The target is a STAS domain-containing protein from Mycobacteriales, possibly a single domain of it: MTVLDAPSLAGSRDTAQQLLRALPHDLSDAEVILDCGGLLAATVSFADELVHEILVVRHARALRVVRVSDDEFGEYLAQRATEHEVSDRLSVA

The starting design is an 80-residue minibinder: DEEFERAIELIKKSESREELERNIRYIAELFEKYEKDAPEYRRFVNRVMRLLREGIVPFSEVIDQFVDFIRDVMEAARNQ

The predicted pose of the binder on its target:
């Protein structure tokens, strides 16, 4: 289990990559939790980079996104997971 | 895009909240001019502007994240 804390402002793929630096390149034995309690604004690009890198590239068992106050970010994540065909491993609360 | 790079420099050099807001509005106008005016970009800009006005987020964080955002939009456009 690995927990990431989302930044307050998340406007780019580079911001996602900075967050992901703490993680191993192989997550096939892991579930990732993204805690969005501090997240105030995010873009589709940030959401896409997280979903693609965590679930597709690094093969995490699950990405659980918690404490989302911004419905749009949750929708971005769901849209990107559908596009990457990994919706079964994404949960948003 | 020479205009977008100049706009980034203006944002980096902003010394007051009012100046930063003006420079962010300039970027929004550039997005419209160059057909980069997607609704999700506009929503992000408007939300960041509100957070800045209300003093909820630090001035320097707005500068850093907005520069990254603009570059991200420019790169996305090049890959289309």
């Amino acid at each position: 289990m690995t927990v990431l804390d989302a930044p307050s402002l998340a406007g780019s793929r580079d911001t996602a990559q900075q967050l992901l630096r703490a993680l191993p390149h192989d997550l096939s034995d892991a579930e990732v939790i993204l805690d969005c309690g501090g997240l105030l604004a995010a873009t589709v690009s940030f959401a896409d980079e997280l979903v693609h890198e965590i679930l597709v590239v690094r093969h995490a068992r699950a990405l659980r996104v918690v404490r989302v106050s911004d419905d749009e970010f949750g929708e971005y994540l769901a849209q990107r997971a559908t596009e990457h065909e990994v919706s079964d491993r994404l949960s948003v609360a | 895009d020479e205009e977008f790079e100049r706009a980034i420099e203006l944002i980096k050099k902003s010394e007051s909240r009012e100046e930063l807001e003006r420079n962010i509005r300039y970027i929004a106008e550039l997005f419209e001019k160059y057909e980069k005016d997607a609704p999700e970009y506009r929503r992000f800009v408007n939300r960041v502007m509100r957070l800045l006005r209300e003093g909820i987020v630090p001035f320097s964080e707005v500068i850093d994240q907005f520069v990254d955002f603009i570059r991200d939009v420019m790169e996305a456009a090049r890959n289309q």

The site consists largely of two target stretches, Leu9 to Thr15 and Leu40 to Ser45, each running from loop into helix, with acidic Asp70 and Glu72 alongside. The binder meets it mainly through helices 3 and 4. All structures and binding outcomes here are computed, not measured.

## Variant 1: position 61

Histidine goes in place of the binder's Glu61, which rests against target Leu9 from helix 4. The variant is predicted to bind worse. His61 only grazes target Ser8 and Leu9, so the ring may fit here less well than the long, flexible glutamate.

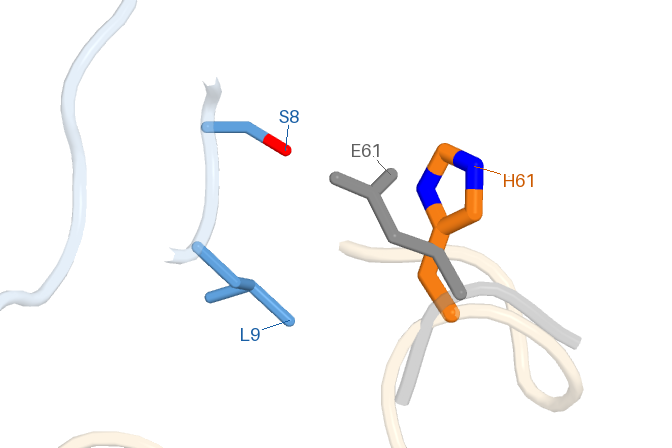
Histidine (orange) in place of binder Glu61 (gray), with target Ser8 and Leu9 (blue). Dashes in these pictures mark polar contacts in a single prediction; some don't hold up in repeat predictions, and the text doesn't count them.

## Variant 2: positions 47 and 69

This variant has lysine in place of Arg47, which contacts target Ala41 and pairs with Asp70, and leucine in place of Phe69, which lies against target Gly11 and Thr43. The modelled interaction gets weaker. Lys47 keeps arginine's partners and adds target Glu72, but Leu69 makes little contact, and binder Asp72 loses its hydrogen bond to target Ser45. Losing the flat ring is a plausible, unisolated cause.

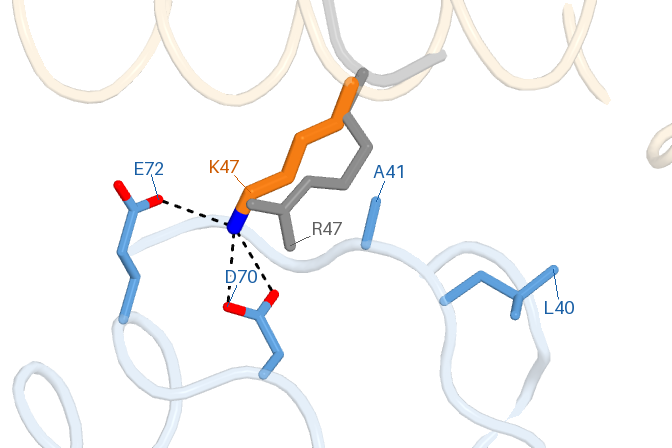
Lysine in place of binder Arg47, with target Ala41, Asp70 and Glu72.

## Variant 3: position 65

Glutamate goes in place of Gln65, which touches target Leu9 and hydrogen-bonds to Thr15. Predicted binding is about the same, so the working design stands. The similarly shaped Glu65 keeps those contacts and reaches target Ala10 and the Gly11 backbone, to no evident benefit.

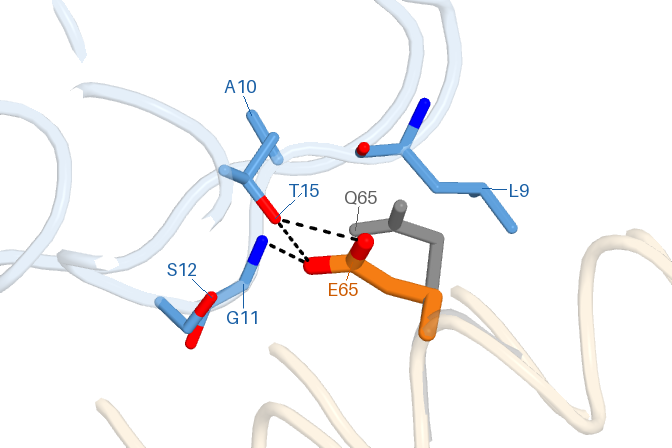
Glutamate in place of binder Gln65, with target Leu9, Ala10, Gly11 and Thr15.

## Variant 4: positions 40, 68, 69 and 72

Here the binder has leucine in place of Glu40, glutamine in place of Asp68, tyrosine in place of Phe69 and asparagine in place of Asp72. Glu40 touches target Val44, Asp68 sits near like-charged Asp14, and Phe69 covers Gly11 and Thr43. Asp72 lies against target Ser12 and Arg13, hydrogen-bonding to Ser45 and the Arg13 backbone.

The variant is expected to be a much weaker binder. Leu40 still meets target Val44, but the mutated helix 4 positions make little or no contact. That helix seems to lose its hold, though no single mutation can be blamed.

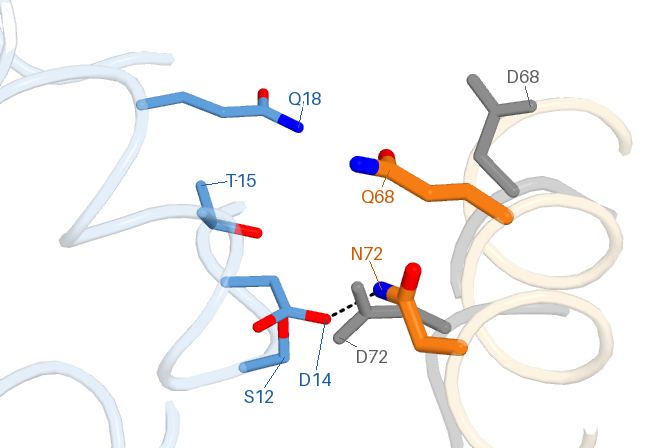
Asparagine and glutamine in place of binder Asp72 and Asp68, the old binder overlaid on the new pose, with target Ser12, Asp14, Thr15 and Gln18.

## Variant 5: positions 61 and 62

Aspartate in place of Glu61 accompanies isoleucine in place of Val62. Both original residues meet target Leu9, the valine only lightly. The pair underperforms in silico. Both replacements merely brush Leu9, suggesting that aspartate may be too short.

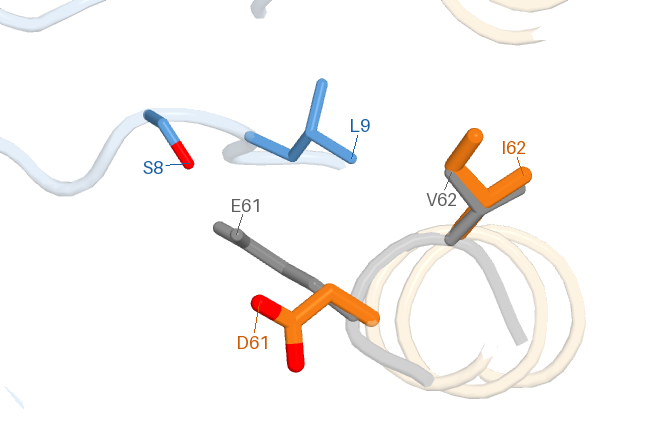
Aspartate and isoleucine in place of binder Glu61 and Val62, with target Ser8 and Leu9.

## Variant 6: positions 43, 44, 57 and 69

This variant carries methionine in place of Arg43, leucine in place of Phe44, glutamate in place of Val57 and isoleucine in place of Phe69. Arg43 forms a salt bridge with target Glu72, Phe44 covers target Gly11 and Ala41 to Thr43, Val57 touches Leu9, and Phe69 meets Gly11 and Thr43.

It is far less likely to bind, by the model, and cannot be placed reliably on the target. Removing aromatic rings, a charge pair and a nonpolar contact together probably costs too much.

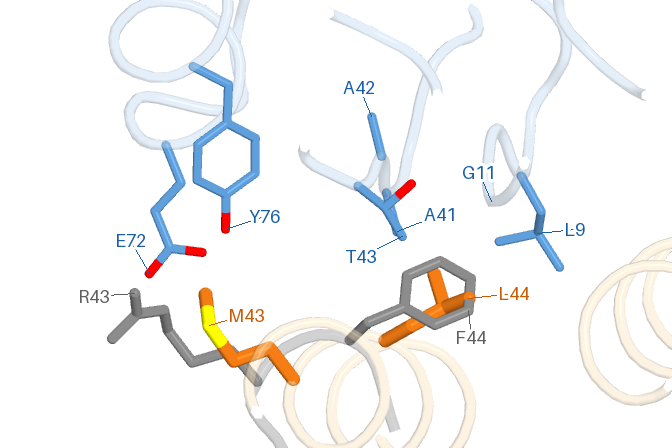
Leucine and methionine in place of binder Phe44 and Arg43, with target Gly11, Ala41 to Thr43 and Glu72.

## Variant 7: positions 64 and 65

Asparagine in place of Asp64, which has no lasting target contact, joins glutamate in place of Gln65, beside target Leu9 and Thr15. The modelled interaction is essentially unchanged, and neither mutation is kept. Asn64 stays off the target, while Glu65 behaves as before.

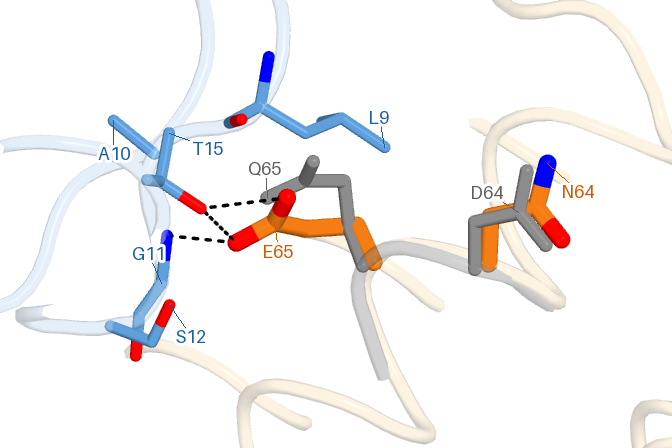
Asparagine and glutamate in place of binder Asp64 and Gln65, with target Leu9 to Ser12 and Thr15.

## Variant 8: positions 24 and 69

Leucine goes in place of Ile24, off the interface in helix 2, and histidine in place of Phe69, over target Gly11 and Thr43. The variant outperforms in silico and becomes the working design.

His69 retains the Thr43 contact and hydrogen-bonds to the Gly11 backbone. Glycine leaves the backbone accessible, which may suit a small polar ring, although a contribution from Leu24 cannot be excluded. Binder Glu40 also gains a hydrogen bond to the target's Val44 backbone.

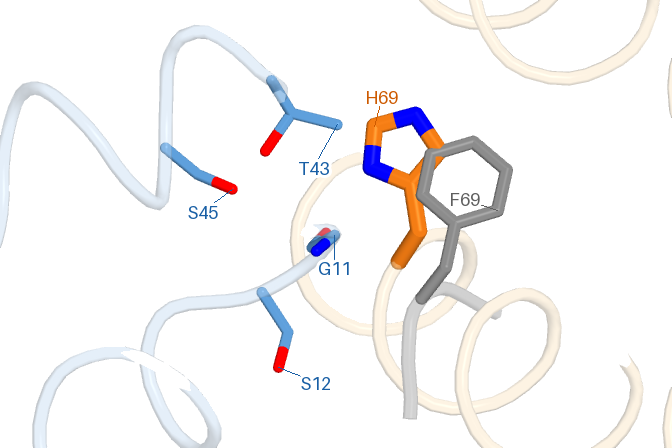
Histidine in place of binder Phe69, with target Gly11, Ser12, Thr43 and Ser45.

## Variant 9: positions 40 and 65

Proline in place of Glu40, the partner of target Val44, is combined with glutamate in place of Gln65, which now bonds to the target's Gly11 backbone as well as Thr15. The result is expected to be a weaker binder. Glu65 keeps those bonds, whereas Pro40 loses contact. With no polar side chain, proline is the likelier cause.

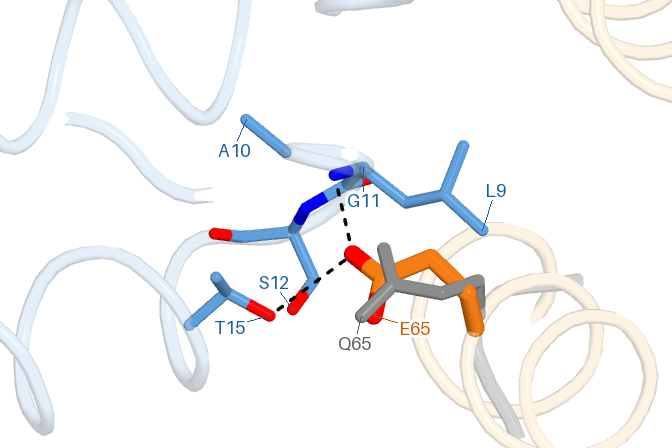
Glutamate in place of binder Gln65, with target Leu9 to Ser12 and Thr15.

## Variant 10: position 56

Tyrosine goes in place of Ile56, a binder loop residue that skims target Leu40. Predicted binding holds level, and isoleucine stays. The larger ring makes equally faint contact.

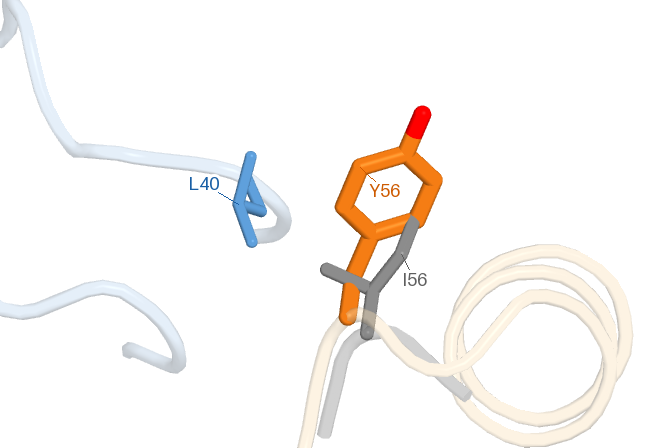
Tyrosine in place of binder Ile56, with target Leu40.

## Variant 11: positions 65 and 68

The mutations are tryptophan in place of Gln65, which meets target Leu9, Gly11 and Thr15, and glutamate in place of Asp68, near target Asp14. This design is predicted to bind worse. Trp65 makes extensive contact and Glu68 bonds to target Gln18, but binder His69 loses Gly11 and Thr43. The bulky tryptophan may displace it.

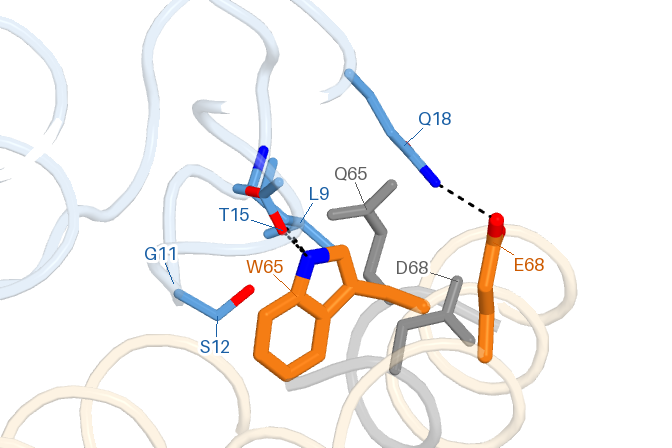
Tryptophan and glutamate in place of binder Gln65 and Asp68, the old binder overlaid on the new pose, with target Leu9, Gly11, Thr15 and Gln18.

## Variant 12: position 68

Serine goes in place of Asp68, whose negative charge sits close to that of target Asp14. The modelled interaction gets stronger, and serine joins the working design. Ser68 hydrogen-bonds to target Ser12, and being neutral it probably also relieves repulsion.

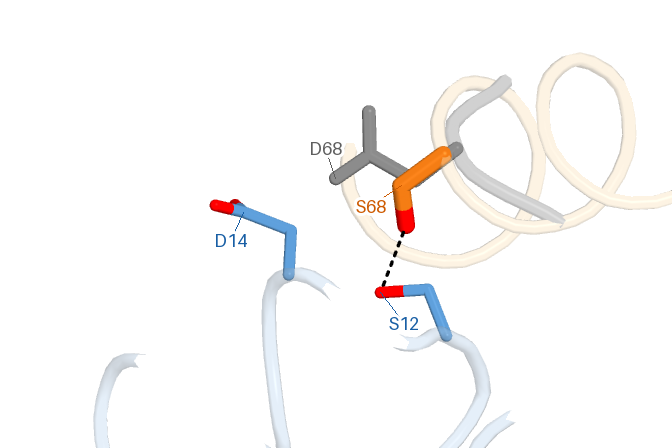
Serine in place of binder Asp68, with target Ser12 and Asp14.

## Variant 13: position 65

Glutamate in place of Gln65, beside target Leu9, Gly11 and Thr15, now appears alongside Ser68. It performs about equally in silico and is not kept. Glu65 gains a bond to the target's Ser12 backbone while Ser68 loses its bond to that residue, perhaps an even trade.

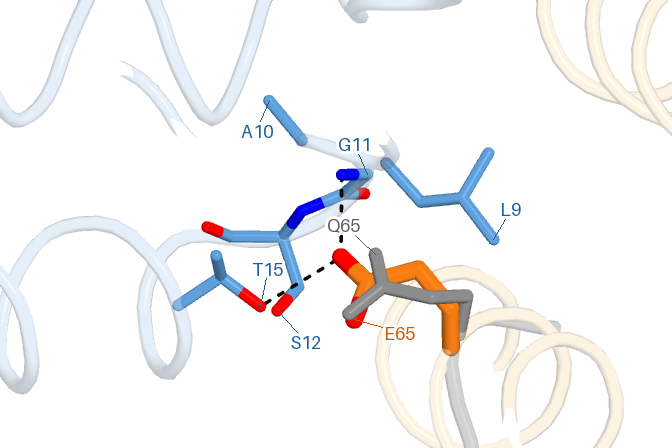
Glutamate in place of binder Gln65, with target Leu9 to Ser12 and Thr15.

## Variant 14: position 61

With valine in place of Glu61, against target Leu9, the design is less likely to bind, by the model. Val61 still touches Leu9, so that contact alone cannot explain the preference for glutamate. Binder His69 loses target Thr43, hinting at a shift of helix 4.

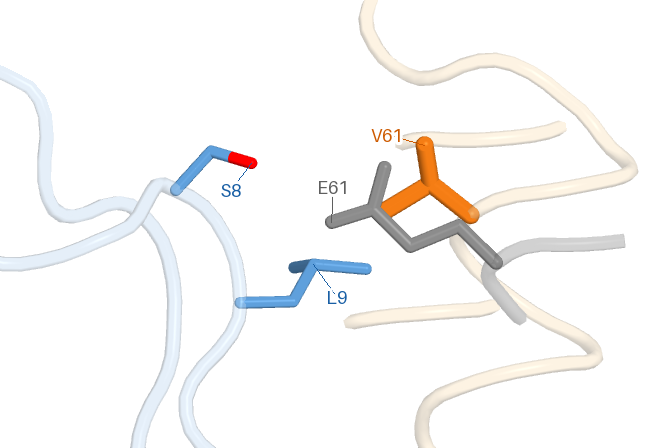
Valine in place of binder Glu61, with target Ser8 and Leu9.

## Variant 15: positions 47 and 51

Lysine in place of Arg47 comes with tryptophan in place of Leu51. Both original residues meet target Leu40, arginine through a backbone hydrogen bond alongside its Ala41 and Asp70 contacts. The combination underperforms in silico. Lys47 pairs with target Asp70 and Glu72, and Trp51 takes over the Leu40 bond, so the contacts do not explain the decline.

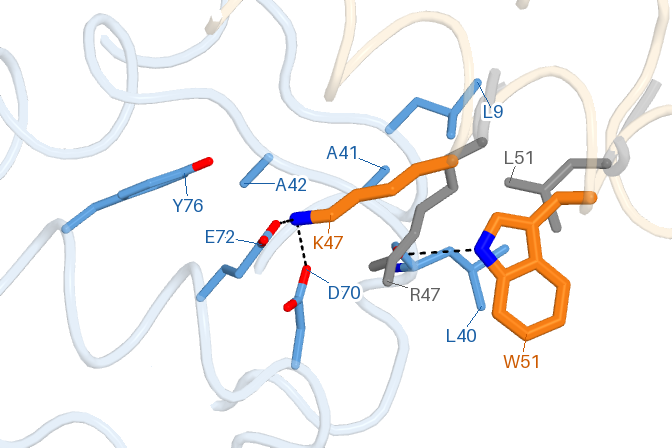
Lysine and tryptophan in place of binder Arg47 and Leu51, with target Leu40, Ala41, Asp70 and Glu72.

## Variant 16: position 72

Glycine goes in place of binder Asp72, which nestles among target Ser12, Arg13 and Ser45. The variant is predicted to bind far worse. Gly72 holds none of them, and binder Ser68 and His69 also lose contacts. Aspartate probably anchors helix 4 by accepting hydrogen bonds where target helices begin; glycine may also loosen the binder's helix.

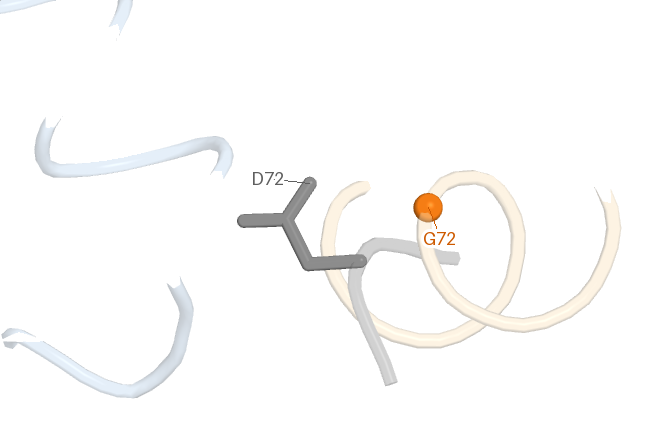
Glycine in place of binder Asp72, with the old binder overlaid on the new pose.

## Variant 17: positions 10, 12, 17 and 39

The binder takes lysine in place of Leu10, arginine in place of Lys12, lysine in place of Arg17 and glycine in place of Pro39. These residues, in helices 1 to 3, have no sustained target contact. The variant is expected to be a stronger binder and becomes the working design.

The replacements also stay off the target, so any effect is presumably indirect. Binder Ser68 loses its bond to target Ser12, suggesting that serine's earlier benefit came mainly from removing a charge.

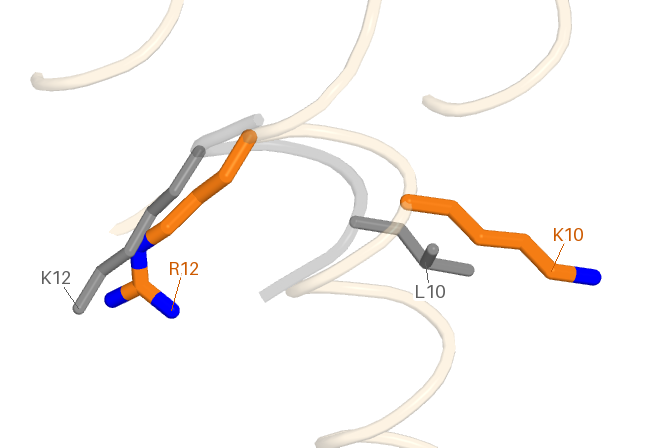
Lysine and arginine in place of binder Leu10 and Lys12.

## Variant 18: position 25

Serine goes in place of Arg25, off the interface in helix 2. The modelled interaction stays about the same, and arginine is retained. Ser25 is likewise out of contact.

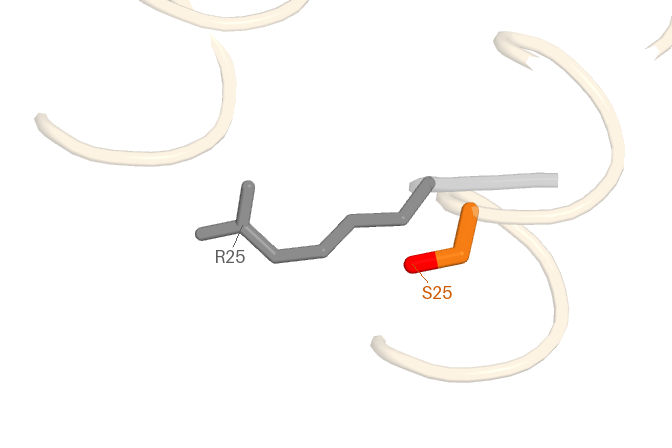
Serine in place of binder Arg25.

## The resulting design

Variant 17 is the best overall, with a confidently modelled interface, and is predicted to bind far better than the start. It carries forward Lys10, Arg12, Lys17, Leu24, Gly39, Ser68 and His69.

Final sequence: DEEFERAIEKIRKSESKEELERNLRYIAELFEKYEKDAGEYRRFVNRVMRLLREGIVPFSEVIDQFVSHIRDVMEAARNQ

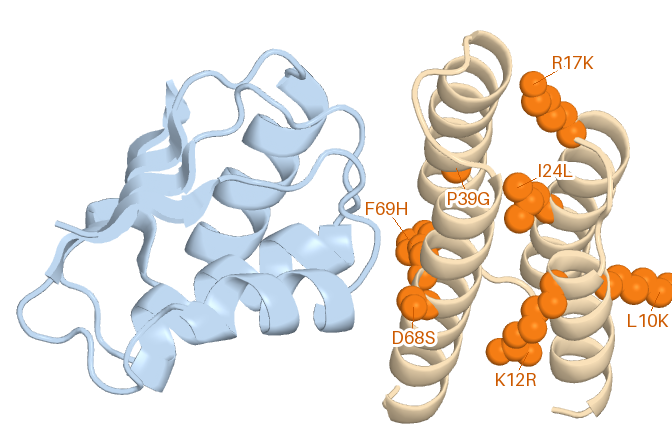
The final complex, with the target pale blue, the binder pale orange and side chains differing from the start as orange spheres.

## What this target wants

On binder helix 4, the predictions favor aspartate at 72 against target Ser12, Arg13 and Ser45, histidine at 69 beside Gly11 and Thr43, and neutral serine at 68 near Asp14. Position 65 accepts glutamine or glutamate for bonding to target Thr15, while 61 prefers glutamate beside Leu9.

On helix 3, the favored design keeps Phe44 over target Gly11 and Ala41 to Thr43, Arg43 and Arg47 opposite target Glu72 and Asp70, and Glu40 bonded to the Val44 backbone. Nonpolar Leu51 and loop residue Val57 cover target Leu40 and Leu9. None of these was mutated alone, so their individual importance is less certain.

The predictions disfavor stripping the side chain from binder position 72, an acid at 68, and histidine or shorter residues at 61. More tentatively, they discourage proline at 40, aliphatic residues at 69, and tryptophan at 51 or 65, where added contacts bring no predicted gain.